A phenylalanine on the last strand of the target, a DUF5615 family PIN-like protein from Planctomycetia, gives an aromatic edge to a site that also takes in an alanine-rich helix. The binder is a helical minibinder of 87 residues. All structures and outcomes here are computed rather than measured, and real binding may differ.

Target sequence: MLKGYADVHVVFAIVEALRRRGMDVDTVQDRGRDEAEDAELLAEALASQRVMLTNDTDFLALAASHAARGETFAPIYFWPQQGRPIGEMVRRVLREAASEDYGSACSRVHFL

Starting binder sequence: NKFEVLRIAFIYMYYSTPKISPLVKELKEIIKEDEENEETDKKIKKLLKKILKIIKNKYIKKILKKLIKDKKVRKLFRKAIKAFKKQ

Folding the sequences together gives this model.
């Protein structure tokens, strides 16, 4: 199962539920990186072999930039801010994180 | 991967601001319902130009300019949108 790195906007109830279900999820807050640039956070996710968990479209723009330049970037699990119920989002994240290895997940936006 | 770049750009446009969302929804409907012909291609280019005026992100703007200029890129973009399933 892939490990996660949650940006500040991911609802903590989702993070807690993922952890209870056995997913290793760090948060930007846990790392004291609340004020870091999105580009830095995405690079940190890659360096620690974690998927970036986010509902922020700024990460999509970064992904598009990396993809256009042929640059590797951390897998991004994206869902819209006005998304599904928390329980459904948790199930979707866990299913995606169990579906492939980190290398095959890399350099893609996973729309949940 | 050109397909992935275009798919990401579409998702960005769909969710980035409420101002763009109606234009992107109209674009999606034209692509979903249409035959590939010159008339519908002109409608798509017109909508892309309207979206370009609103988008501020420089990387997404670069992709939009390519879509407006290049019919082959637009064809691939249509495939990306047809494959997109709203969550």
């Amino acid at each position: 199962m892939l490990k996660g790195y949650a940006d500040v906007h991911v609802v903590f109830a989702i993070v807690e539920a993922l952890r209870r279900r056995g997913m290793d999820v760090d948060t930007v807050q846990d790392r004291g990186r609340d004020e870091a640039e999105d580009a830095e956070l995405l690079a940190e996710a890659l360096a620690s072999q974690r998927v970036m968990l986010t509902n922020d479209t700024d990460f999509l723009a970064l992904a598009a930039s990396h993809a256009a330049r042929g640059e590797t970037f951390a897998p991004i699990y994206f869902w819209p801010q006005q998304g599904r119920p928390i329980g459904e989002m948790v199930r979707r994240v866990l299913r995606e994180a169990a579906s492939e290895d980190y290398g095959s997940a890399c350099s893609r936006v996973h729309f949940l | 991967n050109k397909f992935e770049v275009l798919r990401i750009a579409f998702i960005y446009m769909y969710y980035s601001t409420p101002k763009i969302s109606p234009l992107v929804k109209e674009l999606k409907e034209i692509i979903k319902e249409d035959e590939e012909n010159e008339e519908t291609d002109k409608k798509i280019k017109k909508l892309l130009k309207k979206i370009l005026k609103i988008i501020k992100n420089k990387y997404i703007k670069k992709i939009l300019k390519k879509l407006i200029k290049d019919k082959k890129v637009r064809k691939l973009f249509r495939k990306a949108i047809k494959a997109f399933k709203k969550q």

Helix 1 of the binder supplies most of the starting interface. Its V5, I8 and Y12 lie along the target helix from T57 to A68, its I11 and Y15 meet target F78 and F111, and its E4 and R7 hydrogen-bond to the backbone of target V109. Binder Y59 and I60 in helix 4, and F84 and Q87 in the tail, add further contacts. All mutations are in the binder.

The first candidate models R to W at position 7, K to M at position 85 and Q to W at position 87, which together appear to impair binding. W87 spreads over target F78, P80, F111 and L112 and makes new backbone hydrogen bonds, W7 rests on F111, and M85 has no lasting contact. However, the bonds from binder positions 4 and 7 to target V109 disappear, as does the bond to target R92. The added hydrophobic contact may not repay these losses.

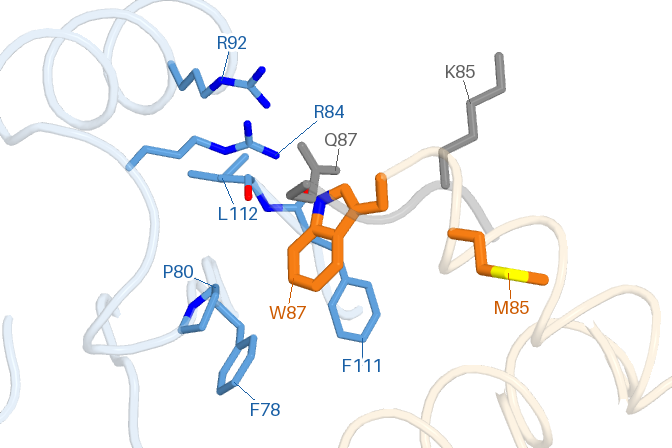
Q to W at position 87 and K to M at position 85 are shown with target F78, P80, R84, R92, F111 and L112, with old side chains gray, new ones orange and target residues blue. In every panel, a dashed line is a polar contact in that particular model; the text follows the consensus of the predictions, so the two can differ.

With V to I at position 5 and Q to F at position 87, predicted affinity comes out behind the running best. I5 keeps the contacts with target A67 and A68, while F87 gives up the bond to target R92 and finds no stable partner. Binder K86 now reaches target F111, apparently without compensating.

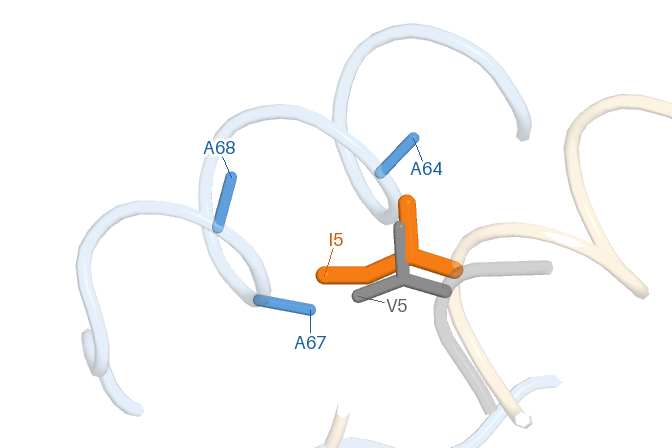
V to I at position 5 is shown with target A64, A67 and A68.

With E to K at position 29 and I to V at position 31, modeled engagement of the target intensifies. Neither helix 2 position has a persistent target contact before or after, so direct contacts do not explain the gain. Both mutations are carried forward. In this new running best, binder E4 only grazes target R108 and V109.

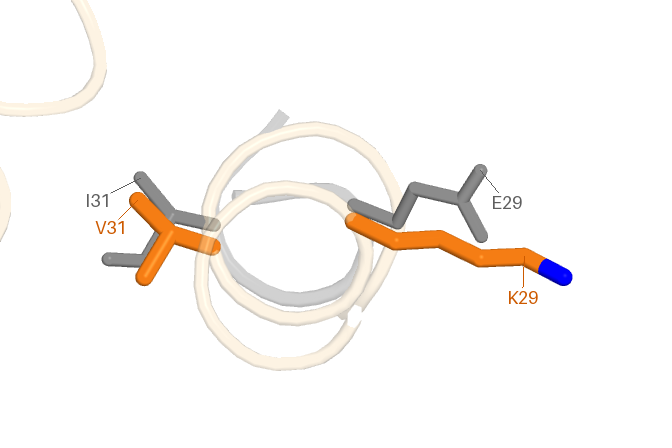
E to K at position 29 and I to V at position 31 are shown, with no target residue close enough to draw.

A candidate with I to W at position 11, I to V at position 60 and F to A at position 84 is predicted to underperform the running best. Binder I11 bridges target L60, F78 and F111, whereas the bulkier W11 retains only F111. Binder V60 scarcely reaches target A61, and binder positions 15 and 84 lose F111. Any of these losses could contribute.

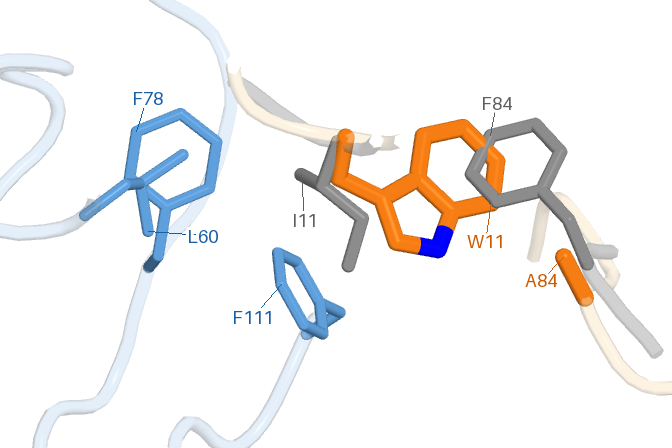
I to W at position 11 and F to A at position 84 are shown with target L60, F78 and F111.

Combining I to A at position 8, I to T at position 11 and F to N at position 84 produces much weaker predicted binding. The original side chains cover target L60, A63, A64, F78, V109 and F111. With smaller or more polar replacements, the binder cannot be placed reliably, plausibly because too much nonpolar surface goes at once.

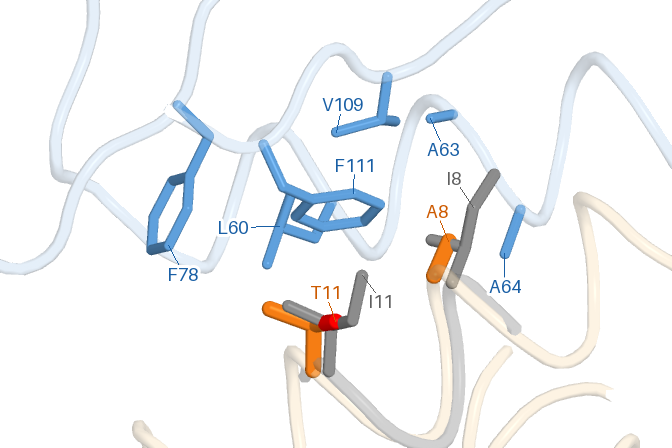
I to A at position 8 and I to T at position 11 are shown with target L60, A63, A64, F78, V109 and F111.

Modeled next are I to V at position 8 and I to F at position 11, which appear to impair binding severely. V8 keeps target L60 and V109 but loses A63 and A64. F11, like W11, meets only target F111, which binder Y15 and F84 no longer contact. An aromatic ring may fit between the target's helix and strands less well than branched isoleucine.

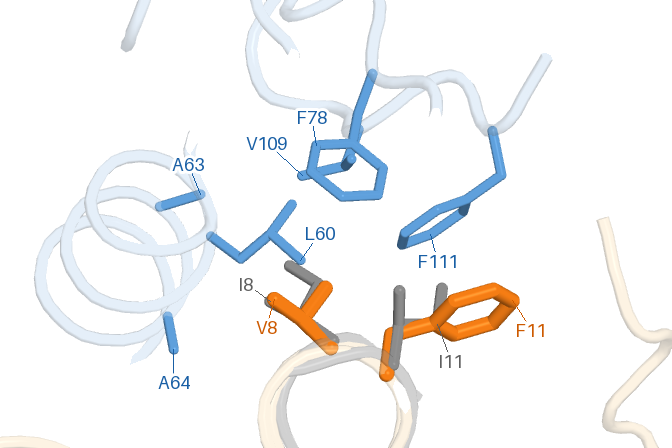
I to V at position 8 and I to F at position 11 are shown with target L60, A63, A64, F78, V109 and F111.

For E to W at position 4 with Y to L at position 15, computed affinity falls far behind the running best. No dependable bound arrangement emerges. Removing the ring that lies against target F78, P80 and F111 could be responsible, as could placing a bulky indole near target R108.

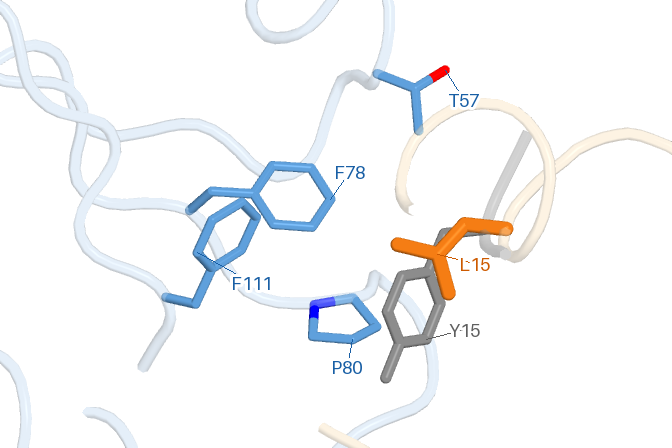
Y to L at position 15 is shown with target T57, F78, P80 and F111.

With R to K at position 7 and S to E at position 16, predicted engagement wanes sharply. E16 turns a glancing contact with target T57 into a hydrogen bond, but K7 loses the bond to the target V109 backbone. Lysine preserves the charge, so arginine's reach and multiple hydrogen-bond donors may be what matters, although a cost from E16 cannot be excluded.

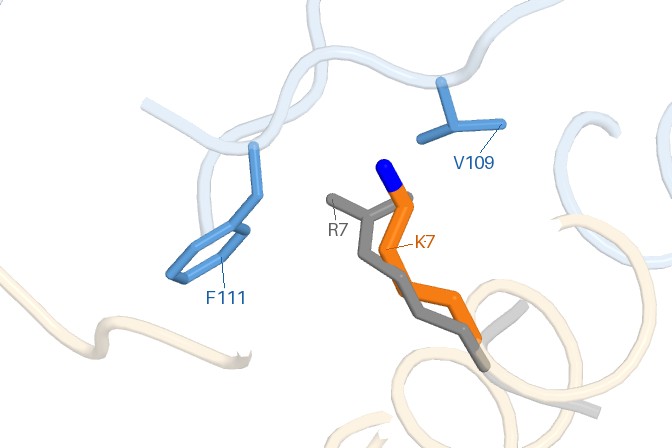
R to K at position 7 is shown with target V109 and F111.

The candidate carrying I to A at position 8 and K to S at position 86 is expected to underperform the running best. Where I8 contacts target L60, A63, A64 and V109, A8 reaches only A64, and binder Y12 also loses L60. S86 gives up a faint contact with target F111. In this setting, the thinner packing seems to go uncompensated.

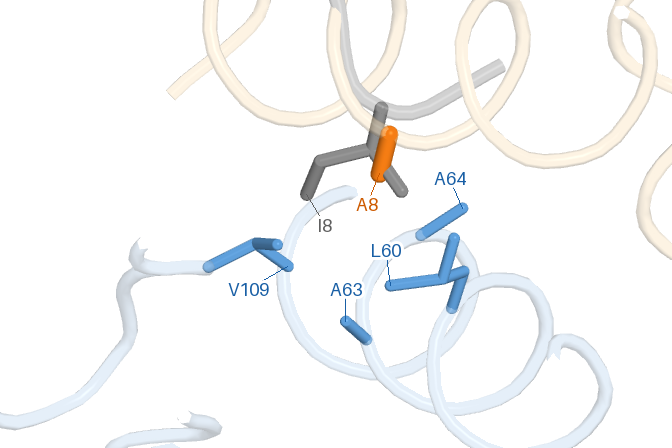
I to A at position 8 is shown with target L60, A63, A64 and V109.

On its own, E to R at position 4 produces weaker predicted binding. R4 lies more fully against target R108 than the glutamate does, but it puts a positive charge beside another. Repulsion may outweigh the added contact.

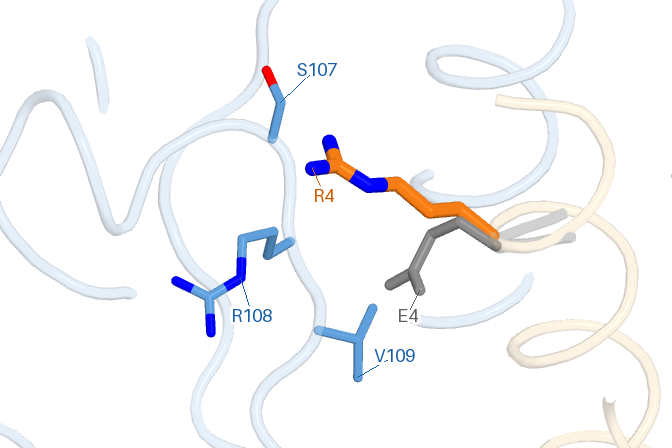
E to R at position 4 is shown with target S107, R108 and V109.

When E to V at position 4 is modeled, it appears to impair binding. V4 leaves target R108 and V109 and just brushes A67, while binder I11 loses target F78. The cost of a neutral replacement suggests that glutamate contributes something itself, perhaps attraction to R108.

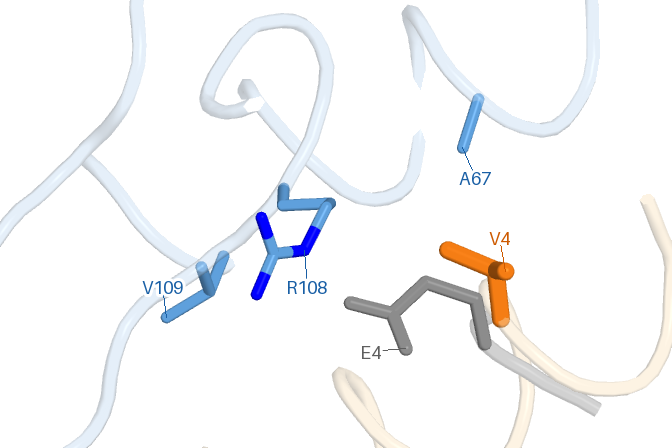
E to V at position 4 is shown with target A67, R108 and V109.

With E to K at position 4 and R to L at position 7, predicted affinity comes out far behind. K4 contacts target A67 and bonds to the backbone of target S107, but the leucine side chain cannot replace arginine's hydrogen bond to target V109. Binder I11 also loses target F78, and binder Y15 and F84 lose target F111, suggesting that the original polar pair helps seat the binder against the strands.

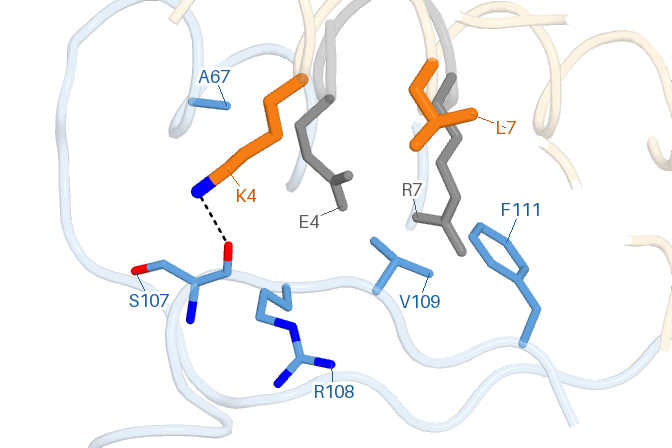
E to K at position 4 and R to L at position 7 are shown with target A67, S107, R108, V109 and F111.

After Y to M at position 15, computed engagement wanes. M15 still meets target F78, P80 and F111, and binder E4 and Y14 gain contacts, but binder I11 loses target L60 and F78. A rigid ring may support the neighboring packing better than flexible methionine does.

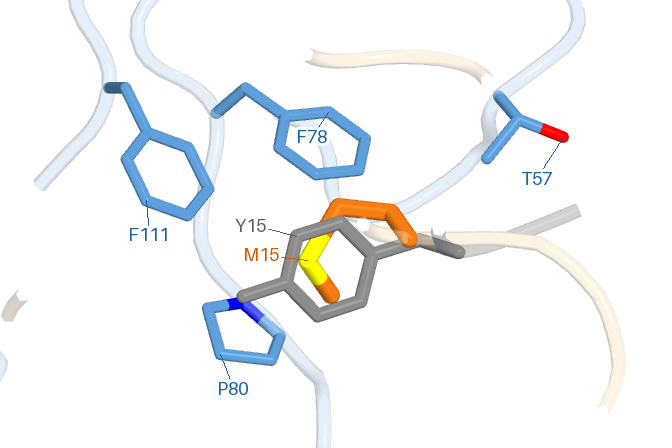
Y to M at position 15 is shown with target T57, F78, P80 and F111.

Assessed with I to F at position 8, F to L at position 84 and Q to M at position 87, the binder is predicted to underperform the running best by a wide margin. Its placement becomes uncertain, so no new contacts can be assigned. F8 may crowd the target helix at A63 and A64, L84 removes an aromatic partner of target F111, and M87 lacks the amide that bonds to target R92.

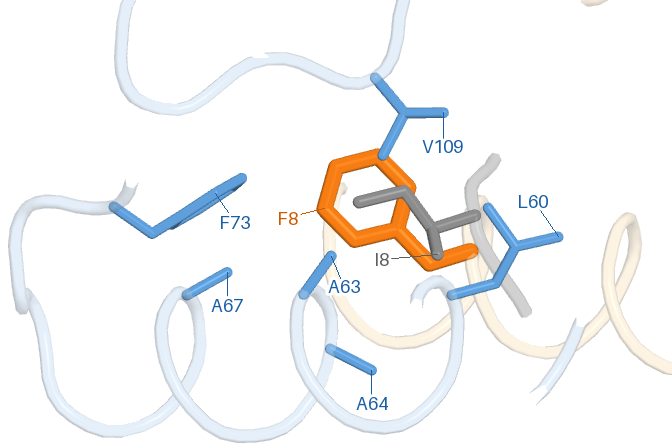
I to F at position 8 is shown with target L60, A63, A64, A67, F73 and V109.

What E to I at position 4 produces is much weaker predicted binding. Like valine, isoleucine trades light contact with target R108 and V109 for a marginal touch on A67. Loss of the negative charge again fits the direction of the change, but the contacts do not explain its size.

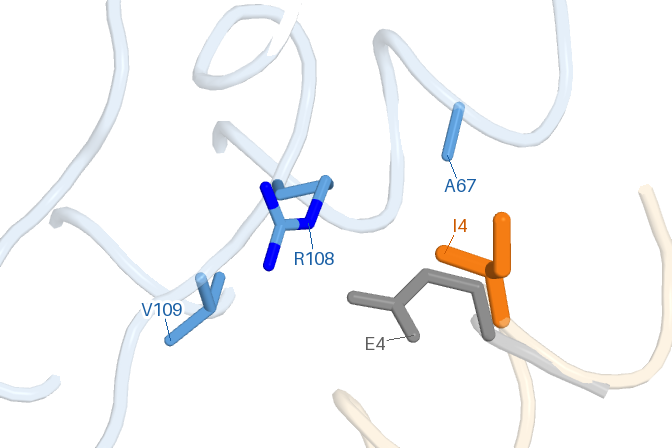
E to I at position 4 is shown with target A67, R108 and V109.

The next candidate models V to A at position 5, which appears to enhance binding. A5 retains target A67 and A68, binder E4 gains contact with A67, and binder N1 forms a backbone-to-backbone hydrogen bond with that same residue. A lone methyl group probably lets the start of helix 1 settle closer to this alanine-rich surface. The mutation is carried forward.

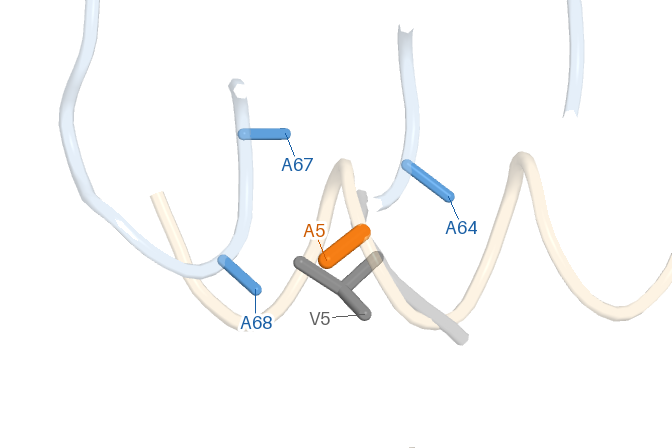
V to A at position 5 is shown with target A64, A67 and A68.

For D to N at position 34, predicted affinity comes out about even with the running best. This loop position has no sustained target contact in either form, consistent with its charge mattering little. The mutation is not kept.

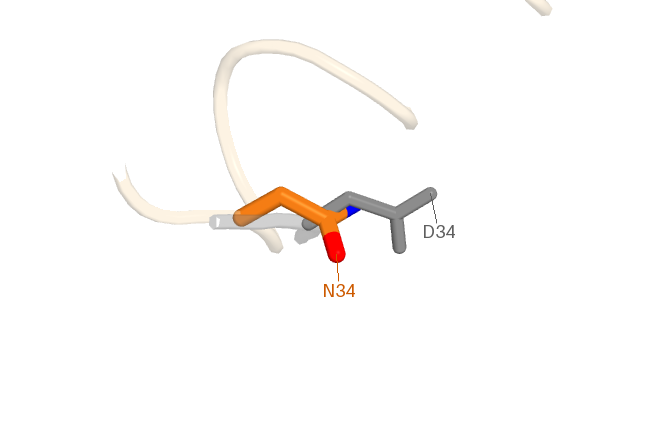
D to N at position 34 is shown, with no target residue close enough to draw.

With N to M at position 1 and S to Y at position 16, modeled engagement persists essentially unchanged. M1 exchanges the backbone bond with target A67 for packing against A68, and Y16, despite its size, only skims target T57, as serine does. Neither mutation is kept.

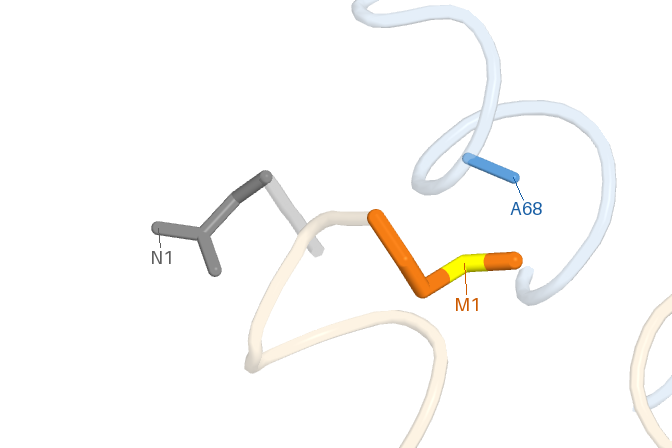
N to M at position 1 is shown with target A68, with the old binder laid onto the new pose.

A candidate with N to S at position 1, I to A at position 8 and Y to L at position 59 is predicted to outperform the running best. S1 preserves the backbone bond with target A67, and L59 keeps the contacts that tyrosine has in the running best, with target A61, L62 and S65. A8 loses target L60 and V109 but holds A63 and A64, and binder A5 now reaches A64 too. Alanine at position 8 also occurs in two poorer candidates, so its value may depend on A5 or on the accompanying mutations. No single mutation can be credited, and all three are kept.

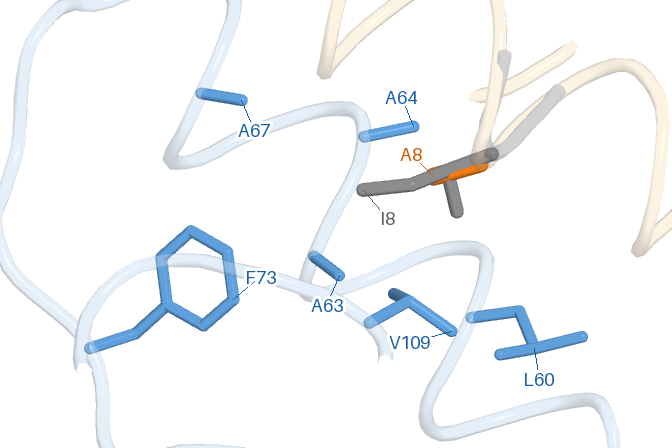
I to A at position 8 is shown with target L60, A63, A64, A67, F73 and V109.

This last candidate is the best overall, differing from the start by S1, A5, A8, K29, V31 and L59. It is predicted to bind far better than the starting design, and its interface is modeled with confidence.

Final binder sequence: SKFEALRAAFIYMYYSTPKISPLVKELKKIVKEDEENEETDKKIKKLLKKILKIIKNKLIKKILKKLIKDKKVRKLFRKAIKAFKKQ

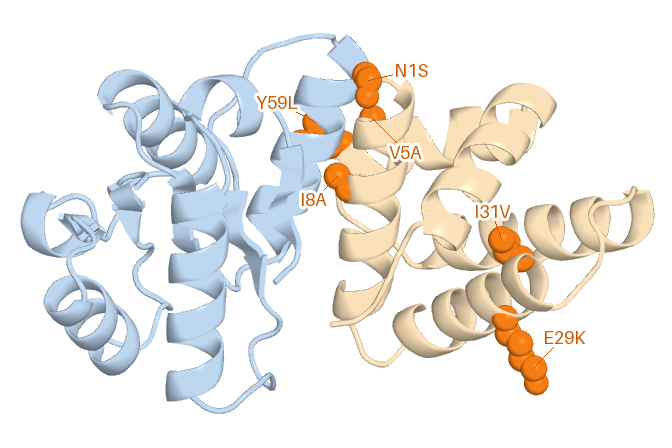
The whole final complex is shown with the target pale blue, the binder pale orange and the side chains that differ from the start as orange spheres.

For this target, the predictions favor a binder helix that is small where it faces the target's alanines and larger where it faces the aromatic strands. Alanine at binder position 5 suits target A64, A67 and A68, while alanine at position 8 is supported only alongside S1, A5 and L59. Toward the strands, the favored residues are branched I11, bridging target L60, F78 and F111, and aromatic Y15 against target F78, P80 and F111. Acidic E4 beside target R108, together with R7, supplies hydrogen bonds to the target V109 backbone. Binder Y12, L59, I60 and I63 cover more of the target helix, and in the tail F84 meets target F111 while Q87 bonds to target R84 and R92.

The predictions disfavor basic or hydrophobic residues at binder position 4 and methionine at position 15. On the less direct evidence of combined mutations, they also disfavor aromatic rings at positions 8 and 11, replacing R7 or F84, and exchanging the polar Q87 for hydrophobic bulk.